Reading a minibinder's interface with 2-C-methyl-D-erythritol 4-phosphate cytidylyltransferase

The surface covered on this bacterial enzyme runs from a proline-containing strand, across an exposed loop, to the C-terminal helix, with another helix at one edge. A two-helix binder of 63 residues lies across it. All structures and binding outcomes here are computational predictions, and none has been measured.

Target: MKCGVIIVGAGQGTRLGYDLPKAFIPLGSKPLFQHSLDAFLAHSSFQEIVLVLPEKKCDLPKNDRVKIVAGGATRQDSVQAGLKALGVDCDTVFVHDAARPFVTKEILDRLLSAASESKNCIAAIPVTDTVKQTKSHKIIQTIDRSQLWLAQTPQVFSRSVLEEAFSKAQKEGWEGTDEASLVEKLGIPVHIVPGDARNIKITTPQDLQLAQVLLHTNEP

Starting binder: QKREERKDKRLYDINVEMQDLYTELREIFEDNPDLDEEDQEYIKRILRRLDRLQREFKRVMAA

Co-folded model of the target and the binder:
């Protein structure tokens, strides 16, 4: 099993109040994407990492494990660009949001273990709010949340499955919010490992404020 | 496997509590752009609870 990683940093920082791509917004002493990148670099199982950014240039020291490629028009396009840039000998592919800076070794190890058993797998956490299904702003029903999970990244897939999912997506016009949803449309099982509530995705100013305080609690 | 089921159940419960605490922090940040001393002390209590939960999370994951 040879793992390749796609870290996708597609998205603008405008919702966070910045006039630059979200991946470049500072969190502590380094840009948001670098927290995610460093987590994978610290793990020896990830010798090939493709960082997909809105622009190819960033202030990053040279690293033979890291390639930087330009993203596409959508997150889905950016992941596909990353997949095309991965070395062909990677048979297992991790996909991760650059905006999730607190991914841990423990979560990576659970996903690696699932992948070693030939499972396509994602990290996920419980739904804690009551969930209502609606039509035209009328409540249809309350959904049993005990069977619902919030998807996180990383998500891990066999390369051949992920390539098939993107090939079909291109032919059929499939659009998904994550890679798991494209794989599900192939009829291929995707499993869950317990994720980590700390593995938040930064999308709002409150998320950024939360991340700033969480960064300090993780100090030695 | 009873051990794996207990492990998954505890991780589930920790994640629920951590998510509730994160929601509370986000509400404080949204409601109070200028955090006073009382807000700061309350945030510190939440962060101490989160730290204990994160340590337990790591122990359960390693077990």
């Amino acid at each position: 099993m040879k793992c390749g990683v796609i870290i996708v940093g597609a998205g603008q920082g405008t919702r966070l109040g910045y006039d630059l791509p979200k991946a470049f917004i500072p969190l502590g002493s380094k840009p948001l994407f670098q927290h995610s990148l460093d987590a994978f670099l610290a793990h020896s199982s990830f010798q090939e990492i493709v960082l997909v950014l809105p622009e190819k240039k960033c202030d990053l020291p040279k690293n033979d494990r890291v390639k930087i490629v330009a993203g596409g028009a959508t997150r889905q396009d950016s992941v596909q660009a990353g997949l095309k840039a991965l070395g062909v000998d990677c048979d297992t592919v991790f996909v991760h949001d650059a905006a999730r800076p607190f991914v841990t070794k423990e979560i990576l190890d659970r996903l690696l273990s699932a992948a070693s058993e030939s499972k396509n797998c994602i990290a996920a956490i419980p739904v804690t709010d009551t969930v209502k299904q609606t039509k035209s702003h009328k409540i249809i029903q309350t959904i049993d949340r005990s069977q619902l999970w919030l998807a996180q990244t990383p998500q891990v897939f066999s390369r051949s499955v992920l390539e098939e999912a993107f090939s079909k997506a291109q032919k059929e016009g499939w659009e998904g919010t994550d890679e798991a949803s494209l794989v599900e449309k192939l009829g291929i099982p995707v499993h869950i490992v317990p994720g980590d509530a700390r593995n938040i995705k930064i999308t709002t100013p409150q998320d950024l404020q939360l991340a700033q305080v969480l960064l300090h609690t993780n100090e030695p | 496997q009873k051990r794996e089921e207990r492990k998954d159940k505890r991780l589930y419960d920790i994640n629920v509590e951590m998510q509730d605490l994160y929601t509370e922090l986000r509400e404080i940040f949204e409601d109070n752009p200028d955090l006073d001393e009382e807000d700061q002390e309350y945030i510190k209590r939440i962060l101490r609870r989160l730290d204990r939960l994160q340590r337990e999370f790591k122990r359960v994951m390693a077990a």

Residues numbered above 100 are the target's, and the rest are the binder's. Each step alters the running best, initially the starting binder, and is compared with it.

Step 1. What does Gln19Gly + Leu47Gly do?

Prediction: The modelled interface deteriorates sharply, and no reliable pose emerges. Gln19, in the first helix, had rested against the target's Ile125 and Thr128 and hydrogen-bonded to the Pro126 backbone. Leu47, in the second, had met Val213 and Thr217. Glycine removes both side chains and can loosen helices, so either swap could contribute.

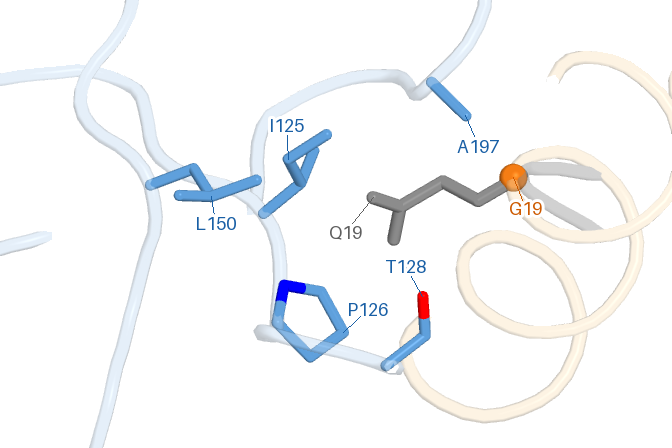
Gln19Gly near target Ile125, Pro126 and Thr128, with the old side chain gray, the new residue orange and target residues blue. Dashes in these pictures mark polar contacts in a single prediction; the text goes by what most predictions agree on, which may be fewer bonds.

Step 2. How does Phe29Val + Met61Trp fare?

Prediction: It is a poorer predicted binder. Phe29 spanned Gln209, Leu210 and Val213 on the target's C-terminal helix, but valine reaches only Gln209. At the other end, Trp61 keeps Arg110 and finds Pro194 while giving up Glu106 and Ile107. Either loss of coverage may matter.

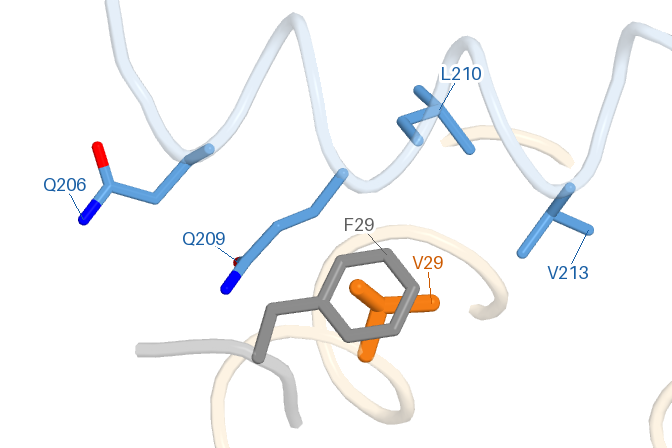
Phe29Val beside target Gln209, Leu210 and Val213.

Step 3. What follows from Gln19Arg + Leu47Val?

Prediction: The result is a far poorer predicted binder. Arg19 loses the backbone hydrogen bond and only grazes Ile125 and Thr128, while Val47 hardly reaches Val213 and Thr217. A charged group may sit badly by this largely nonpolar patch, though the swaps are not separated.

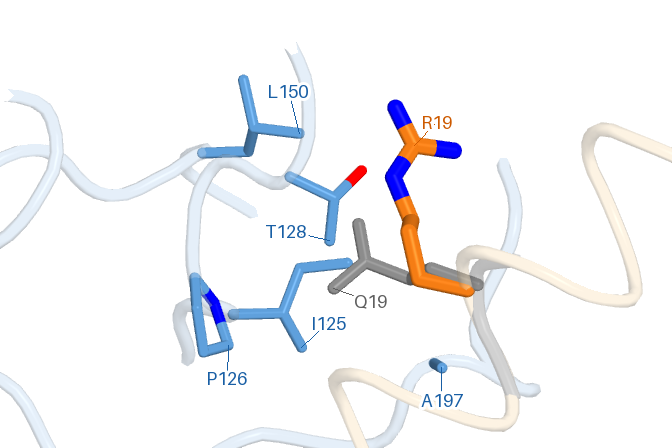
Arg in place of Gln19, near target Ile125, Thr128 and Leu150.

Step 4. What is the effect of Val16Ile + Gln54His?

Prediction: The modelled interface improves, and both swaps carry forward. Ile16 retains valine's contacts with Pro126 and Thr128, perhaps filling the space more fully. His54, in the second helix, trades a hydrogen bond to Asp196 for contact with Arg198 in the same target loop. Neither can be credited alone.

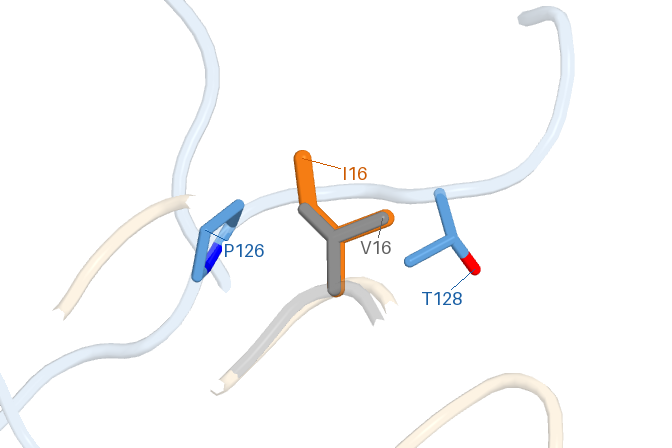
Val16Ile beside target Pro126 and Thr128.

Step 5. How does Met18Trp + Gln19Tyr compare?

Prediction: The modelled interface holds about level, so the running best stays. Trp18 extends beyond Ala197 to Arg198 and Leu214, but the binder's Tyr22 loses Ala197 and Arg198. Tyr19 lies against Ile125 and Leu150 without the backbone hydrogen bond. The larger rings seem mainly to redistribute contact.

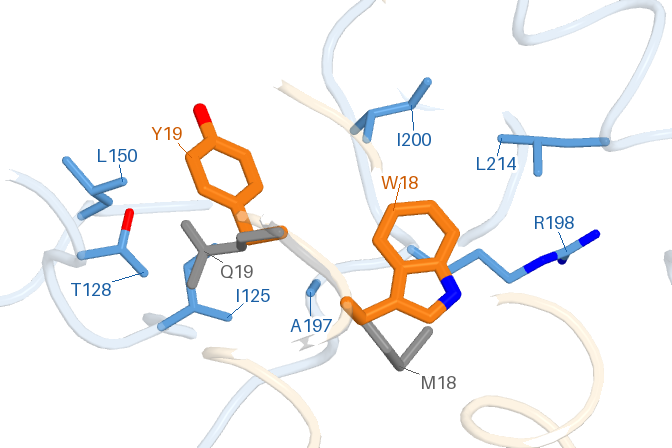
Gln19Tyr and Met18Trp with target Ile125, Leu150, Ala197, Arg198 and Leu214.

Step 6. What comes of Tyr22Gln + Ala62Asn?

Prediction: This is a better predicted binder and becomes the running best. Tyr22 lay between the target's loop and C-terminal helix. Glutamine gives up Leu214, keeps Leu210 and hydrogen-bonds to the Ala197 backbone, which may suit a loop with exposed polar groups. Asn62 brushes Glu106, where alanine made no steady contact, and His54 gains a hydrogen bond to Asp196. The credit cannot be divided.

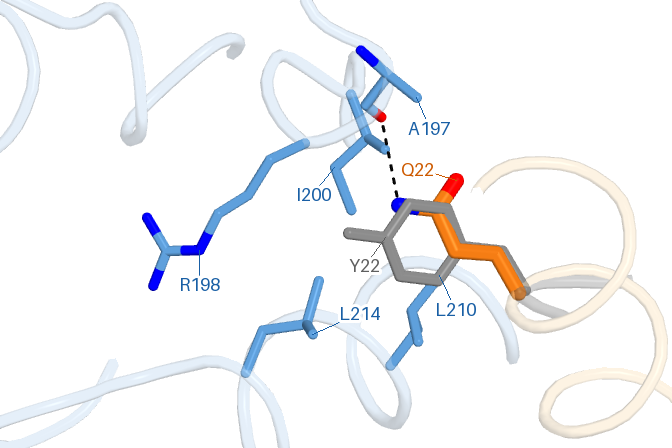
Tyr22Gln among target Ala197, Arg198, Leu210 and Leu214.

Step 7. What happens with Tyr12Asp + Asn62Asp?

Prediction: The modelled interface deteriorates severely, leaving the binder's placement uncertain. Tyr12 had covered Pro126 and Trp149, ring-shaped partners that a small, charged aspartate would cover poorly. Asp62 may also be repelled by Glu106.

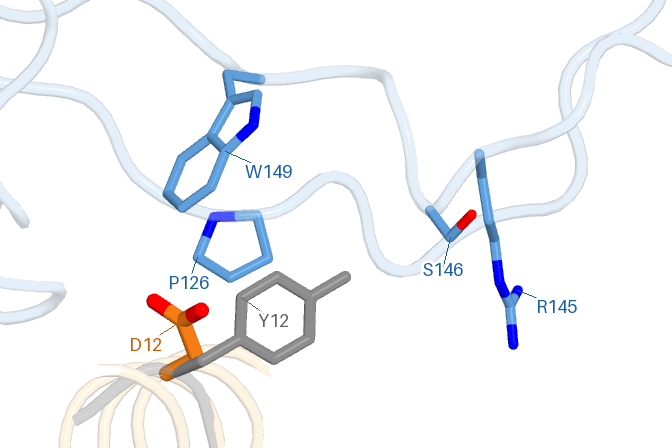
Tyr12Asp near target Pro126 and Trp149, with the variant laid onto the earlier design's pose.

Step 8. Where does Asp8Glu + Gln19Leu + Glu37Asp lead?

Prediction: Predicted binding is essentially unchanged, and the swaps are dropped. Position 8 exchanges its salt bridge with Arg110 for contact with Pro194, and position 37 stays clear of the target. Leu19 keeps Ile125 and Thr128 and adds Ala197, suggesting that nonpolar contact can replace glutamine's hydrogen bond.

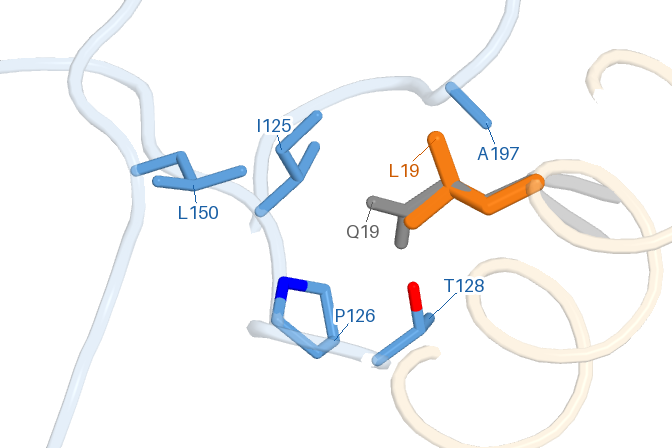
Gln19Leu near target Ile125, Thr128 and Ala197.

Step 9. What does Asn15Gln + Ile16Leu + Phe29Ile do?

Prediction: It is a much poorer predicted binder, with no dependable pose. Asn15 had nestled against Pro126 and hydrogen-bonded to the backbone of Gly195 and Ala197, an arrangement a longer amide might upset. However, Leu16 also changes the shape facing Pro126 and Thr128, and Ile29 removes the ring from the target's helix.

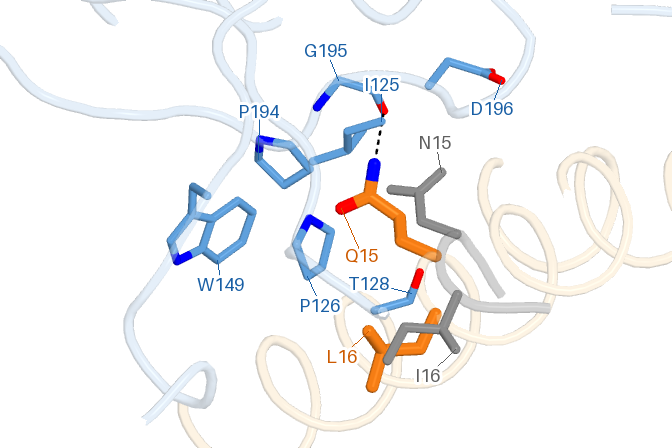
Asn15Gln and Ile16Leu near target Pro126, Thr128 and Gly195.

Step 10. How does Arg26Ser + Phe29Leu turn out?

Prediction: The modelled interface deteriorates greatly, and no convincing complex forms. Arg26 had lain along Gln206 and Leu210 and made a salt bridge with Asp207. Serine has neither its reach nor its charge. With Phe29's ring also gone, the hold on the C-terminal helix probably suffers at both positions.

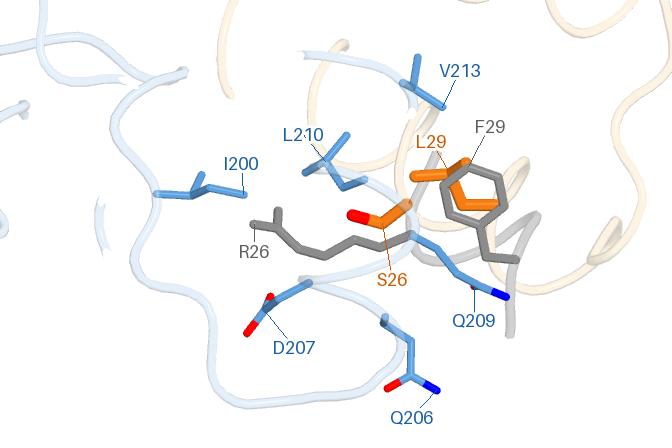
Phe29Leu and Arg26Ser facing target Gln206, Asp207, Leu210 and Val213.

Step 11. What results from Asn15Phe + Leu50Val + Lys58Leu?

Prediction: This variant is a far poorer predicted binder and cannot be placed with confidence. Phenylalanine cannot reproduce Asn15's hydrogen bonds and may crowd the loop. Leu50 had only skimmed Leu214, while Leu58 removes a positive charge beside Glu106. Any of these could contribute.

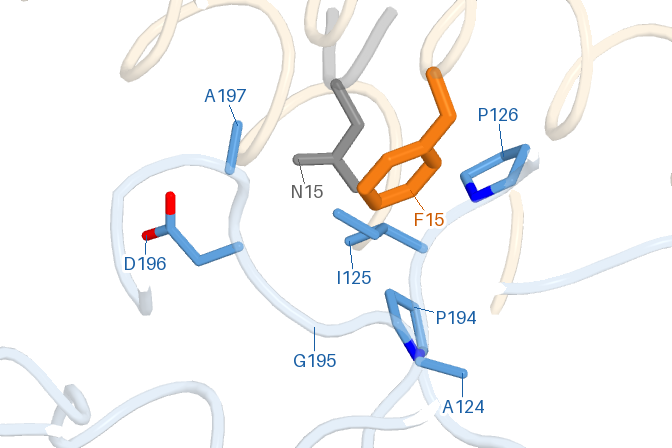
Asn15Phe near target Pro126, Gly195 and Ala197.

Step 12. What is the outcome of Glu30Thr + Phe57Tyr?

Prediction: The modelled interface neither improves nor deteriorates appreciably, so the running best stands. Tyr57 keeps the contact with Asp196 and adds a hydrogen bond to the Gly195 backbone, while the shorter Thr30 all but loses Gln206. The effects may be small or may cancel.

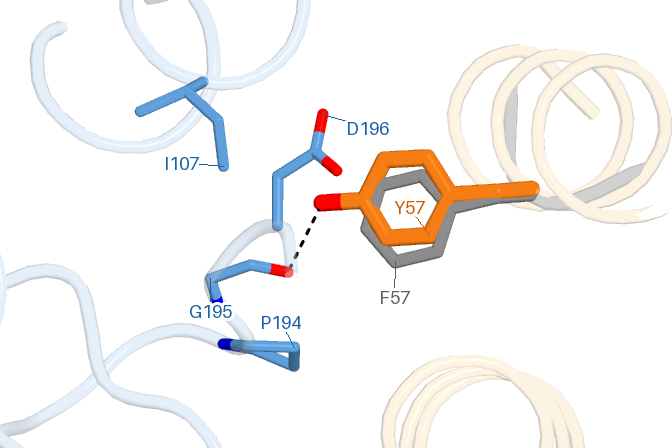
Phe57Tyr beside target Gly195 and Asp196.

Step 13. How does Asn15His + Met61Leu perform?

Prediction: A large deterioration of the modelled interface leaves no trustworthy pose. Histidine can hydrogen-bond, but its ring may not fit where Asn15 met the loop. Branched leucine may also fail to follow Met61's path along Glu106, Ile107 and Arg110.

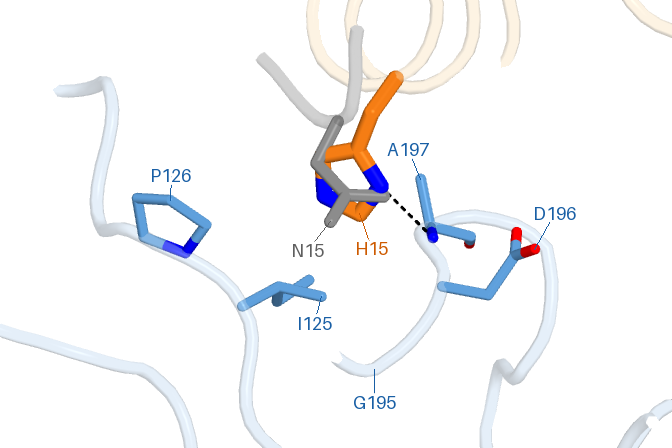
Asn15His near target Pro126, Gly195 and Ala197.

Step 14. What does Asp8Glu + Ile46Thr + Leu47Gly bring?

Prediction: The modelled interface improves, and all three swaps enter the running best. Glu8 preserves the salt bridge with Arg110, position 46 has no steady target contact, and Gly47 largely relinquishes Val213. Phe29 gains Gln206, but the contacts do not clearly explain the improvement. Since Gly47 is tolerated here, Gln19Gly becomes the likelier cause in step 1, although the backgrounds differ.

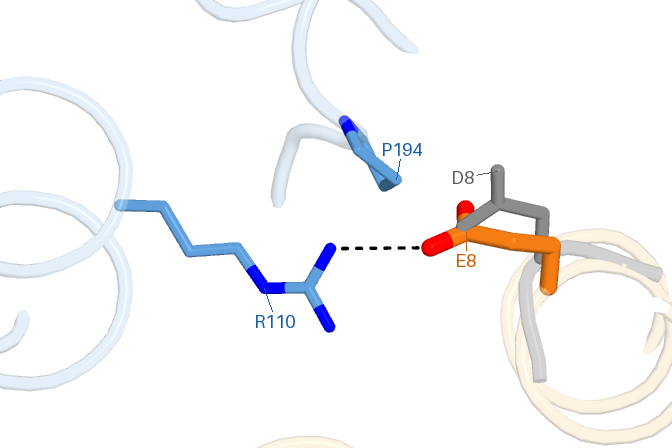
Asp8Glu near target Arg110 and Pro194.

Step 15. What happens with Asp51Ala + Phe57His?

Prediction: Predicted binding stays about the same, and neither swap is kept. Ala51 still meets Thr217, so that contact seems not to need a charge. His57 remains against Asp196 and hydrogen-bonds to the Gly195 backbone, while Glu8 loses its salt bridge and Met61 loses Ile107.

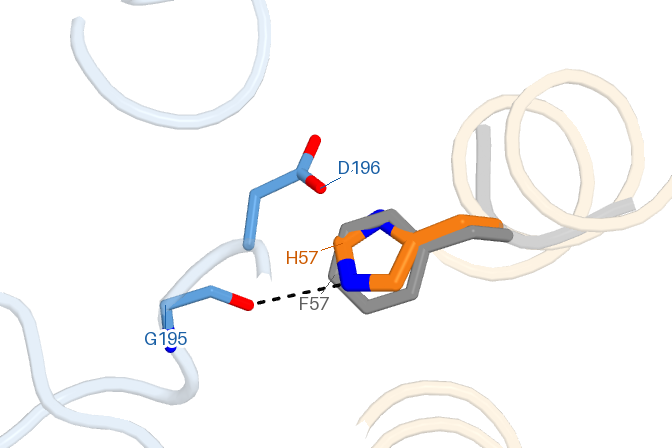
Phe57His beside target Gly195 and Asp196.

Step 16. How does Asp20Tyr + Phe57His compare?

Prediction: The modelled interface is comparable, and the running best remains. Tyr20 settles against Thr128, which aspartate only grazed. His57 again bonds to the Gly195 backbone, but His54 loses its hydrogen bond to Asp196, possibly offsetting the gains.

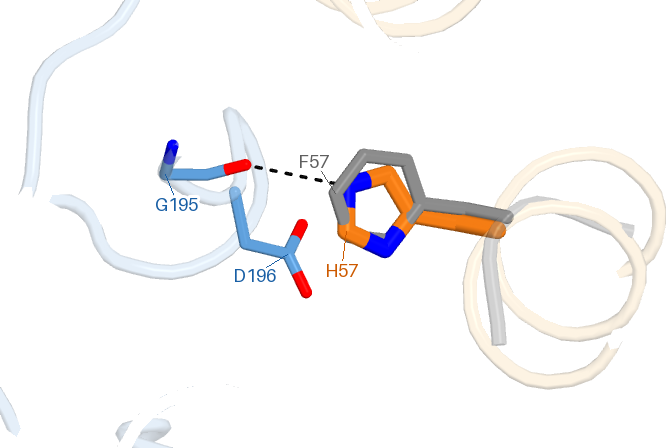
His in place of Phe57, with target Gly195 and Asp196.

Step 17. What follows from Phe29Leu + Phe57His?

Prediction: It is a poorer predicted binder. Leu29 keeps Gln209 but loses Gln206, Leu210 and Val213. His57 makes the same contacts as before, and Glu8's salt bridge disappears, as in step 15. Because both earlier His57 variants held level, losing Phe29's broad ring is the likelier cause.

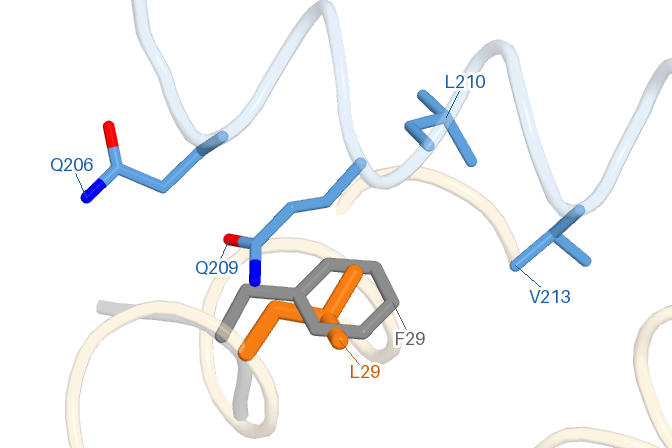
Phe29Leu facing target Gln206, Gln209, Leu210 and Val213.

The overall best comes from step 14 and carries Asp8Glu + Val16Ile + Tyr22Gln + Ile46Thr + Leu47Gly + Gln54His + Ala62Asn. It is a far better predicted binder than the start, with a confidently modelled interface.

Final binder: QKREERKEKRLYDINIEMQDLQTELREIFEDNPDLDEEDQEYIKRTGRRLDRLHREFKRVMNA

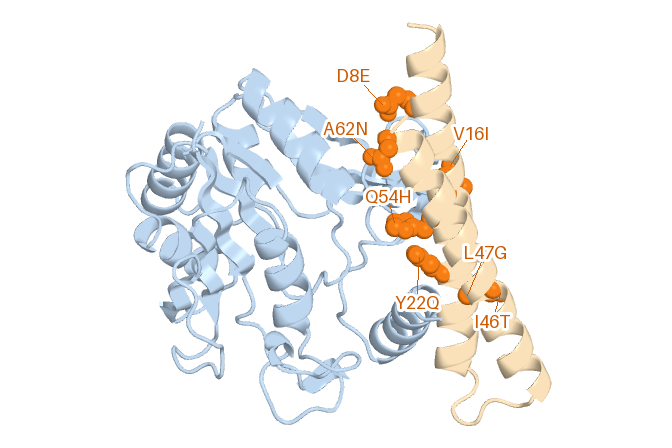
The final complex, with the target pale blue, the binder pale orange and side chains that differ from the start as orange spheres.

The predictions favor a first helix that matches each part of this surface, though grouped swaps make individual preferences tentative. Around the target's Pro126, they favor aromatic Tyr12, nonpolar Ile16 and a sizeable uncharged side chain at 19, where glutamine, leucine and tyrosine all appear workable. The Gly195 to Ala197 backbone suits the amides of Asn15 and Gln22. The C-terminal helix suits positive Arg26 opposite Asp207 and the ring of Phe29 across Leu210 and Val213.

On the binder's second helix, the favored design sets His54 by Asp196 and Arg198, flexible Met61 against Ile107, and Lys58 and Asn62 by Glu106. Position 57 accepts several rings, and 47 needs no bulk. The predictions argue against enlarging Asn15, making Phe29 aliphatic, shortening Arg26, putting glycine or arginine at 19, or placing aspartate at both 12 and 62.